The target is CtrA, a two-component response regulator that controls the cell cycle in Alphaproteobacteria. The site of interest spans a lysine-rich helical surface with exposed hydrophobic side chains, along with neighbouring strands and loops.

The target sequence, possibly a single domain: MDVDGKPVHLTGKEYQMLELLSLRKGTTLTKEMFLNHLYGGMDEPELKIIDVFICKLRKKLSEVTGGENYIETVWGRGYVLRDPAPAEQTDGPRLALRA

The starting nanobody: QVQLVESGGGLVQPGGSLRLSCAASGSIANAWLIGWYRQAPGKQRELVAHILADGNIEYADSVKGRFTISRDNAKNTVYLQMNSLKPEDTAVYYCNEFIYDDDDDDDDDYEYYDSWGQGTQVTVSS

In silico complex, binder last:
Amino acid sequence: MDVDGKPVHLTGKEYQMLELLSLRKGTTLTKEMFLNHLYGGMDEPELKIIDVFICKLRKKLSEVTGGENYIETVWGRGYVLRDPAPAEQTDGPRLALRA
Amino acid sequence: QVQLVESGGGLVQPGGSLRLSCAASGSIANAWLIGWYRQAPGKQRELVAHILADGNIEYADSVKGRFTISRDNAKNTVYLQMNSLKPEDTAVYYCNEFIYDDDDDDDDDYEYYDSWGQGTQVTVSS
């Protein structure tokens, strides 16, 4: 995965998380939707693992983007990938996924 | 596995305050998640607040603005200051520490350790 010309190493689960967020950009995804995407409804861990993966993603993205926050928590619902909010918009880099 | 012991629960009137403490038997500095859940009778256990490994703090909407989570890593203790308590806050409050092994082979296997305290009862009644 490459952000602003810099490679970012993601684990398989982290990549799948960001993949789903990117495919559904602007749509709030529940923790259950993430679990289903990652595990296909089989041998699912507890929902809190999704919070851990989000934390890892935020940390890795922040390190290469200088502190930009692309993943928003929607309390009671889940997580959503957005460009920085219009009122809080910055000139931060855009995320790019590679296959 | 870390042992967690909660204290500070009790009976308070609506609008009152309580401070919960969770003493850990080992270091909490490296937890991926450390925080508080609660479970009311007949309901599922729900997240109240937690501190993530990156230092970010997340609160449930129902407690935001009223509860404050904090930690003291030197004392291996996490706190929950609960203000403006409501009858709806009545529950057993559990301390939780979650440690996840950042295994590069996570497509097939991963390890995590999920530690829970015994819980402390909070009752908000007029």
């Amino acid at each position: 995965m490459d952000v602003d010309g810099k490679p970012v190493h993601l684990t398989g689960k982290e990549y799948q998380m960001l993949e789903l967020l990117s495919l559904r950009k602007g749509t709030t995804l529940t923790k259950e939707m993430f679990l289903n995407h990652l595990y296909g409804g089989m041998d699912e861990p507890e929902l809190k693992i999704i919070d851990v993966f989000i934390c890892k993603l935020r940390k890795k993205l922040s390190e290469v983007t200088g502190g930009e926050n692309y993943i928003e928590t929607v309390w009671g619902r889940g997580y959503v990938l957005r460009d920085p909010a219009p009122a809080e918009q910055t000139d931060g880099p855009r995320l790019a996924l590679r296959a | 596995q870390v042992q967690l012991v909660e204290s500070g629960g009790g009976l308070v009137q609506p609008g009152g305050s309580l401070r919960l403490s969770c003493a850990a038997s080992g270091s909490i500095a490296n937890a991926w998640l450390i925080g508080w859940y609660r479970q009311a009778p007949g309901k599922q256990r729900e997240l109240v607040a937690h501190i993530l490994a990156d230092g970010n703090i997340e609160y449930a909407d129902s407690v935001k603005g009223r509860f404050t989570i904090s930690r003291d890593n030197a004392k291996n203790t996490v706190y929950l200051q609960m203000n403006s308590l409501k009858p709806e806050d009545t529950a057993v409050y559990y301390c939780n520490e979650f440690i996840y092994d950042d295994d590069d082979d996570d497509d097939d296997d991963y390890e995590y350790y999920d530690s829970w305290g015994q819980g402390t009862q909070v009752t908000v009644s007029s």

Every structure and binding outcome here is a computed prediction, with no measurement behind it. Numbering runs sequentially along each chain, without an antibody scheme. Substitutions are always in the binder, and each mutant is built from and compared with the reference, the best design so far.

The first reference is the starting nanobody, which cannot be placed reliably on the target, so its contacts are unknown. H50P/D114N changes CDR2 and CDR3. This variant is predicted to be a weaker binder than the reference. Its placement is also uncertain, leaving no contacts to explain the drop.

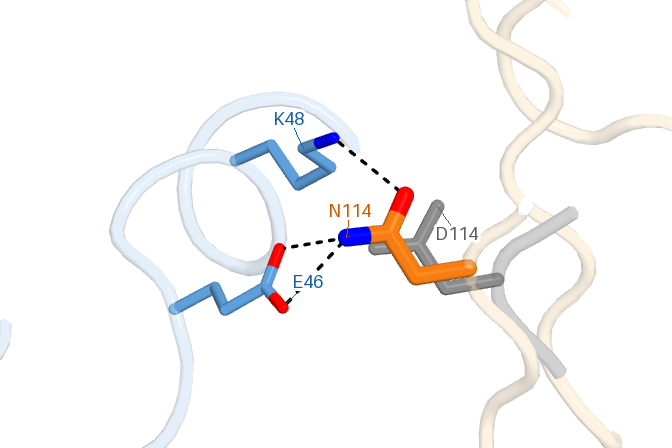
D114N near target E46 and K48, with the old side chain gray, the new one orange and target residues blue. Each close-up shows one of several predicted models, with close polar atoms joined by dashes; a bond that most other predictions lack is treated as absent in the text.

W32H/A53S/F98L/Y112L replaces three aromatics and an alanine. It yields a binder computed to be about equivalent to the reference. No definite binding mode emerges, and the substitutions are dropped.

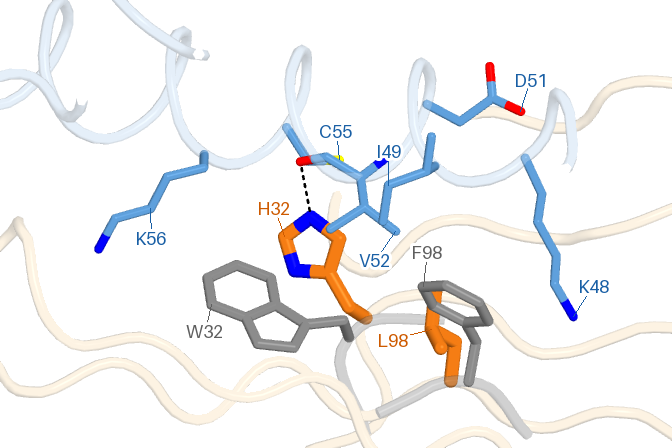
W32H/F98L with target K48, V52, C55 and K56.

A53N/N96R/F98L/Y112H alters one CDR2 position and three in CDR3. Predicted affinity stands below that of the reference. The interface remains unresolved, so the cause is unknown.

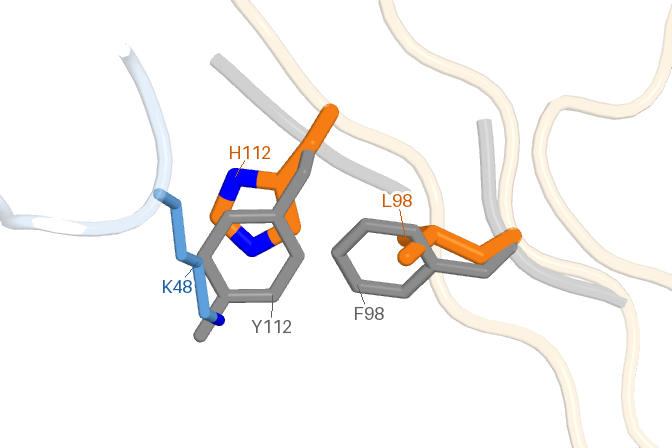
F98L/Y112H near target K48, with the old binder laid onto the new pose.

D106P/D107E/Y110M/D114A reworks the acidic CDR3, removing two negative charges. This variant is expected to bind more weakly than the reference, again without a dependable structure to interpret.

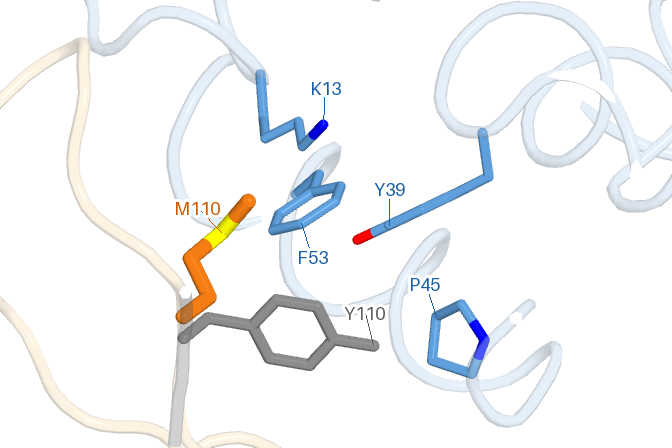
Y110M among target K13, Y39, P45 and F53.

E58D/F98L shortens a CDR2 acid and trims a CDR3 aromatic to leucine. It yields a far tighter predicted binder, which becomes the reference and has a well-defined pose. Binder D58 forms a salt bridge with target K31, rests against T73 and hydrogen-bonds to the G76 backbone, despite the nearby negative charge of target D51. Binder L98 lies against target K48. F98L brought no gain in earlier combinations, so the shorter acid may be what fits, but neither substitution is tested alone.

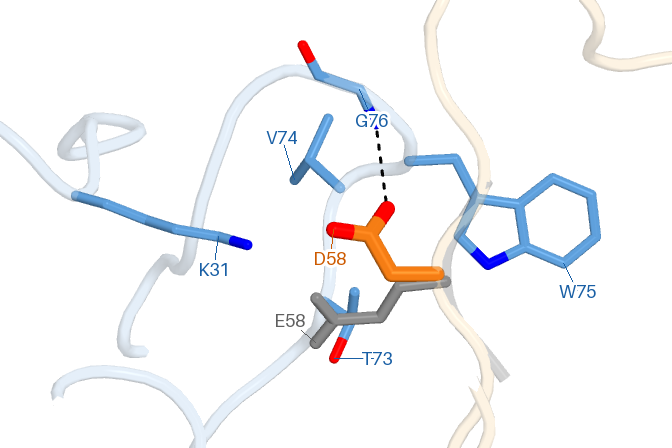
E58D beside target K31, T73 and G76, with the old binder laid onto the new pose.

N30D/W32F/D58K/D114S reverses that acid's charge. Of the other binder residues, W32 covers target V52, C55 and K56, D114 pairs with target K48, and N30 has no lasting partner. Modelled affinity stands far below that of the reference, and the pose becomes uncertain. A lysine facing target K31 probably repels it, and neither salt bridge can survive these changes.

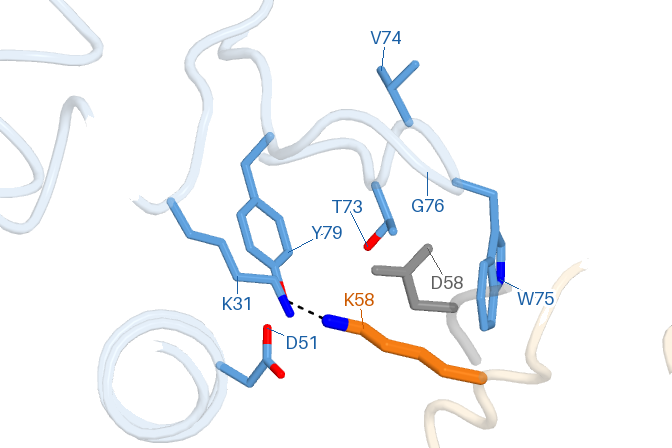
D58K with target K31, D51, T73 and G76.

L33M/D54N/Y59R/Y110L changes four contacting residues. L33 touches target K48, D54 meets target C55 and pairs with R58, Y59 engages target W75 and G76, and Y110 covers target I49 and F53. This variant is a much weaker predicted binder than the reference and cannot be placed reliably. Losing two aromatic surfaces and a salt bridge together may be too costly.

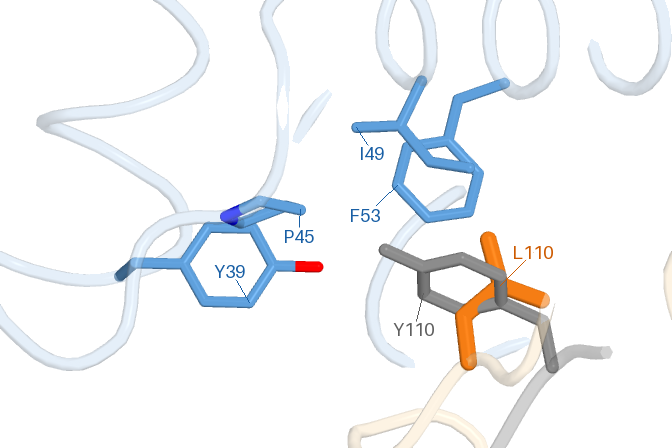
Y110L near target I49 and F53.

D54Y/I57F/D58S/Y112D replaces the acids paired with target R58 and K31, the isoleucine whose backbone bonds to target W75, and a tyrosine resting on target I49. It yields a far looser binder in the prediction, with no settled orientation. Lost charge pairing and a carboxylate beside a hydrophobic residue are both plausible causes.

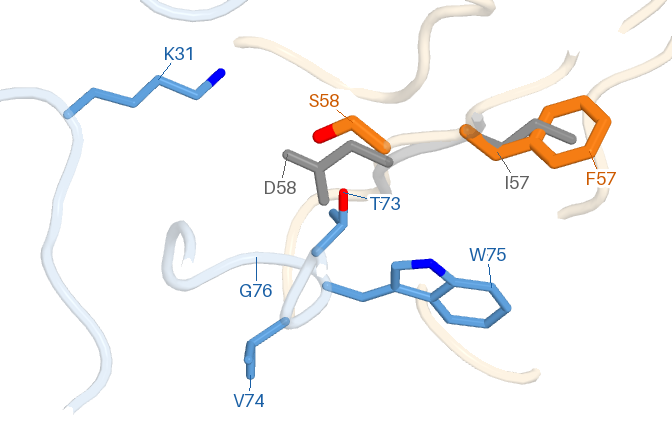
I57F/D58S near target K31, W75 and G76, with the mutant laid onto the earlier pose.

D107S/Y110V removes an acid with no stable contact and shrinks the tyrosine on target I49 and F53. Predicted affinity stands above that of the reference, so both substitutions carry forward. Binder V110 touches only target F53, and S107 stays free. The contacts do not explain the gain.

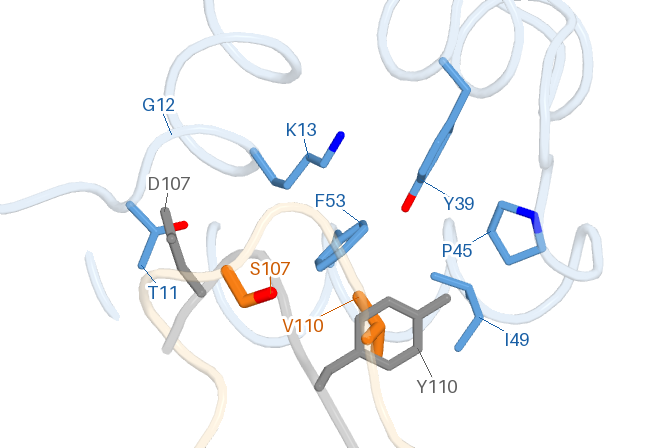
D107S/Y110V with target T11, K13, I49 and F53.

Y100M/S107D replaces a tyrosine grazing target K56 and returns the unengaged serine to aspartate. This variant is computed to be a far weaker binder than the reference. Binder M100 settles on target I49, V52 and F53, and binder L98 and Y112 gain contacts, while D107 finds none. Meanwhile, CDR2 loses hydrogen bonds to target W75 and G76 and packing on T73. The new CDR3 packing may pull the binder away from that anchor.

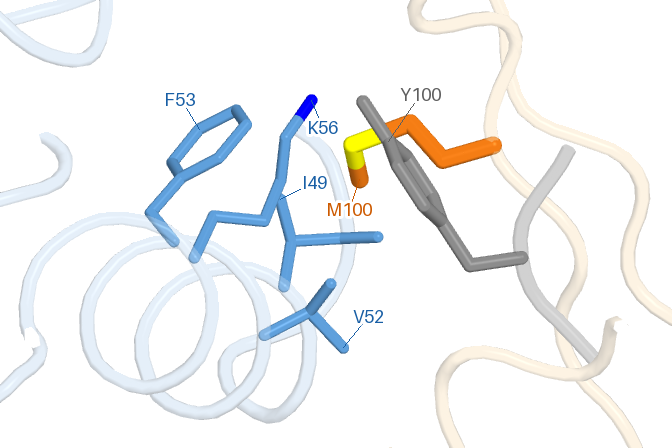
Y100M among target I49, V52, F53 and K56.

A53K/D109N changes an alanine skimming target C55 and an aspartate with no regular partner. It yields a tighter predicted binder, the new reference. Neither position gains a contact. Reducing the binder's excess negative charge might help, though the interface offers no direct explanation.

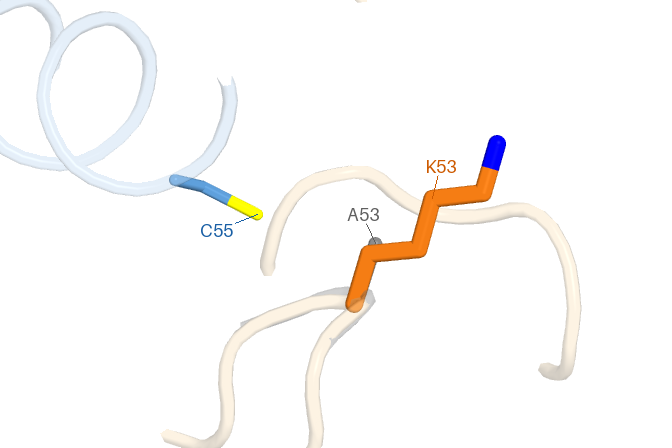
A53K beside target C55.

I57T/Y100M alters the residue backbone-bonded to target W75 and a tyrosine now lying on target V52 and K56. Expected affinity stands about level with that of the reference, which is retained. Binder T57 keeps the bond, as a main-chain interaction allows. Binder M100 touches only target V52, while binder L33 gains target D51, perhaps an even trade.

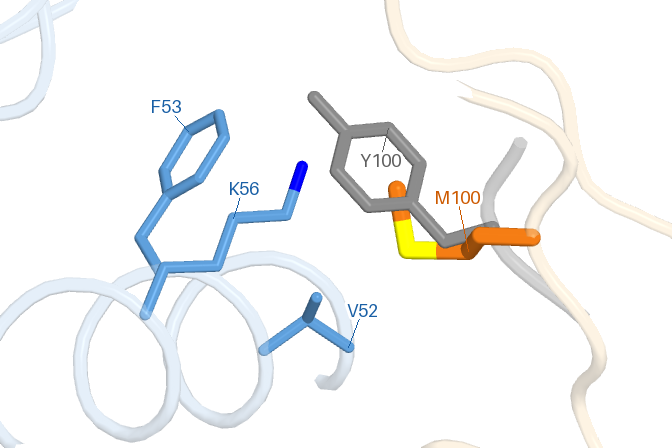
Y100M with target V52, F53 and K56.

S107D/V110Y restores two starting residues, replacing a free serine and a valine that now touches target I49 and F53. This variant is predicted to bind much like the reference and is set aside. Binder D107 only brushes target T11, and Y110 keeps target F53, which seems to accept either side chain.

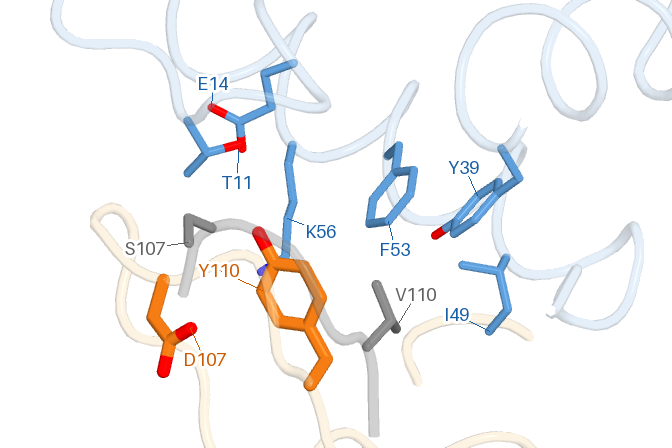
S107D/V110Y near target T11, I49 and F53.

D54V/N56Q/D58N/Y112V changes residues that contact target C55, R58, K31 and I49, respectively. It yields a much looser modelled binder with no reliable placement. Asparagine keeps the shape of binder D58 but lacks its charge, so charge may matter there, although the other substitutions could be responsible.

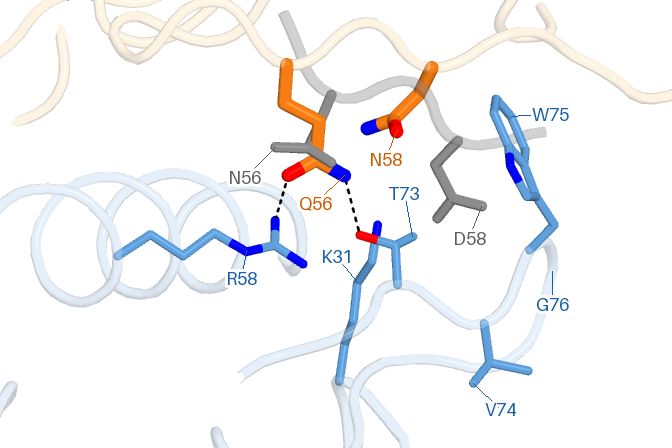
N56Q/D58N with target K31, R58, T73 and G76.

In I57V/Y59L/N96Y/D105S, the first two positions hold the target's W75 loop, N96 hydrogen-bonds to target K48, and D105 grazes target H9 and T11. Predicted affinity stands far below that of the reference. The hydrogen bonds persist, and V57 and Y96 even add packing, though binder Y100 leaves target V52. These modest shifts do not account for so large a drop.

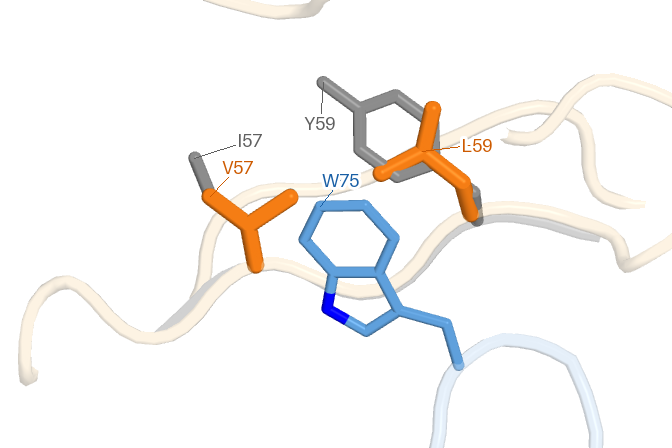
I57V/Y59L beside target W75.

I57T/Y100M/S107D/V110Y combines two pairs already tried. Beforehand, I57 bonds to target W75, Y100 covers target V52 and K56, S107 is free, and V110 touches target I49 and F53. This variant is a stronger predicted binder and becomes the reference. Binder D107 now nestles against target T11 and K13, hydrogen-bonding to T11 and the K13 backbone. The other three positions keep their partners except target I49, and binder L52 gains target C55. Aspartate suits the exposed backbone amides at the start of a helix, which may explain the gain, but it apparently needs the accompanying changes: each pair alone was neutral.

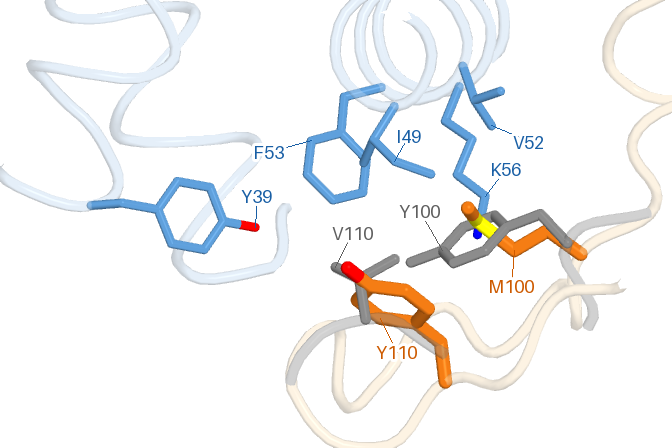
Y100M/V110Y with target I49, V52, F53 and K56.

D54T/D107G removes that aspartate and the one against target C55. It yields a far looser predicted binder whose position is undefined. Glycine cannot supply the side-chain hydrogen bonds, but earlier references held a pose without them, so losing binder D54 may also matter.

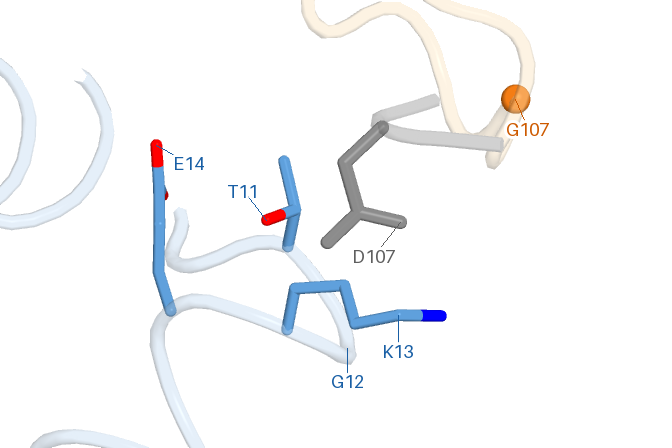
D107G near target T11 and K13, with the mutant laid onto the earlier pose.

W32F/M100Y changes two residues sharing target V52 and K56, with W32 also on target C55. Computed affinity stands below that of the reference. Binder F32 keeps its partners, but Y100 retains only target V52. Binder L52 and Y110 lose packing, and framework K64 loses a hydrogen bond to target W75. Redistributing bulk here may unseat the wider interface.

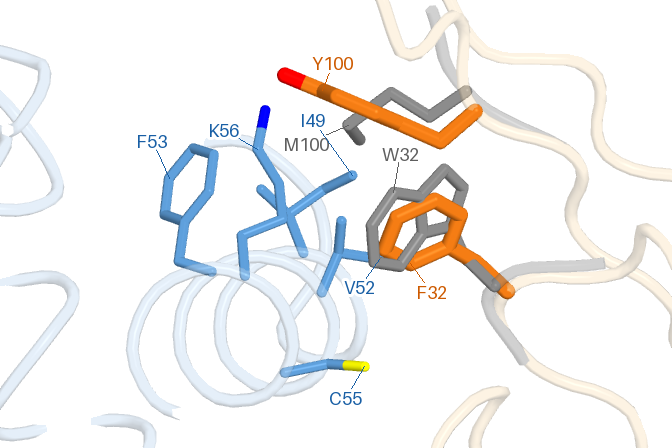
W32F/M100Y among target V52, F53, C55 and K56.

K53F/D58E/M100Y/Y112F lengthens the acid lying against target T73, W75 and G76. It also replaces residues grazing target C55, covering V52 and K56, and touching I49. This variant is predicted to be a far weaker binder than the reference, without a trustworthy pose. Glutamate may be too long, consistent with the unresolved early designs that carry it, though its effect is not isolated.

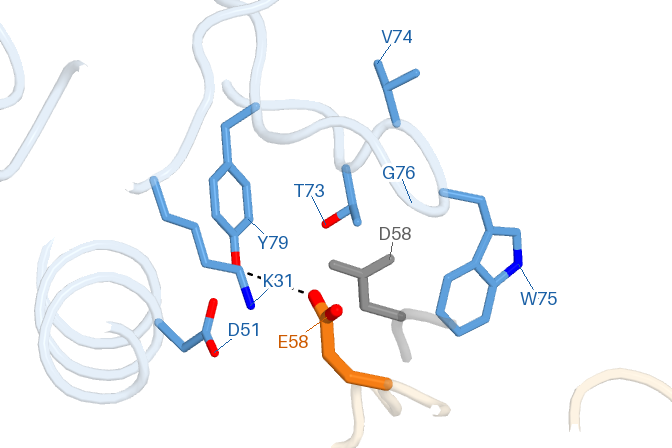
D58E with target K31, T73, W75 and G76.

The best design is A53K/I57T/E58D/F98L/Y100M/D109N, predicted to bind far more tightly than the start: QVQLVESGGGLVQPGGSLRLSCAASGSIANAWLIGWYRQAPGKQRELVAHILKDGNTDYADSVKGRFTISRDNAKNTVYLQMNSLKPEDTAVYYCNELIMDDDDDDDDNYEYYDSWGQGTQVTVSS

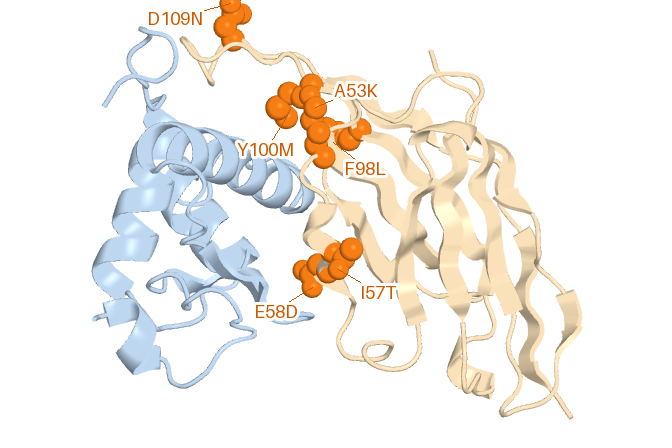
The final complex, with the target pale blue, the binder pale orange and side chains that differ from the start as orange spheres.

Against this target, the predictions favor a CDR2 held on the target's W75–G76 loop by backbone hydrogen bonds from binder positions 57 and 59, with a short acid at 58. They also favor aspartate at binder position 54, beside target C55. Every mutant replacing either aspartate loses its defined pose, although always alongside other substitutions.

On the helical surface, they favor hydrophobic binder side chains: W32 and M100 over target V52 and K56, Y110 on target F53, where valine also serves, and Y112 on target I49. Target K48 takes packing from binder L98, a hydrogen bond from N96 and a salt bridge from D114. Binder D107 can engage target T11 and K13, but its value, like that of M100, depends on the surrounding sequence.

The predictions argue against lengthening, neutralizing or reversing binder D58, stripping out several interface aromatics or acids together, and adding CDR3 packing at the expense of the CDR2 hydrogen bonds.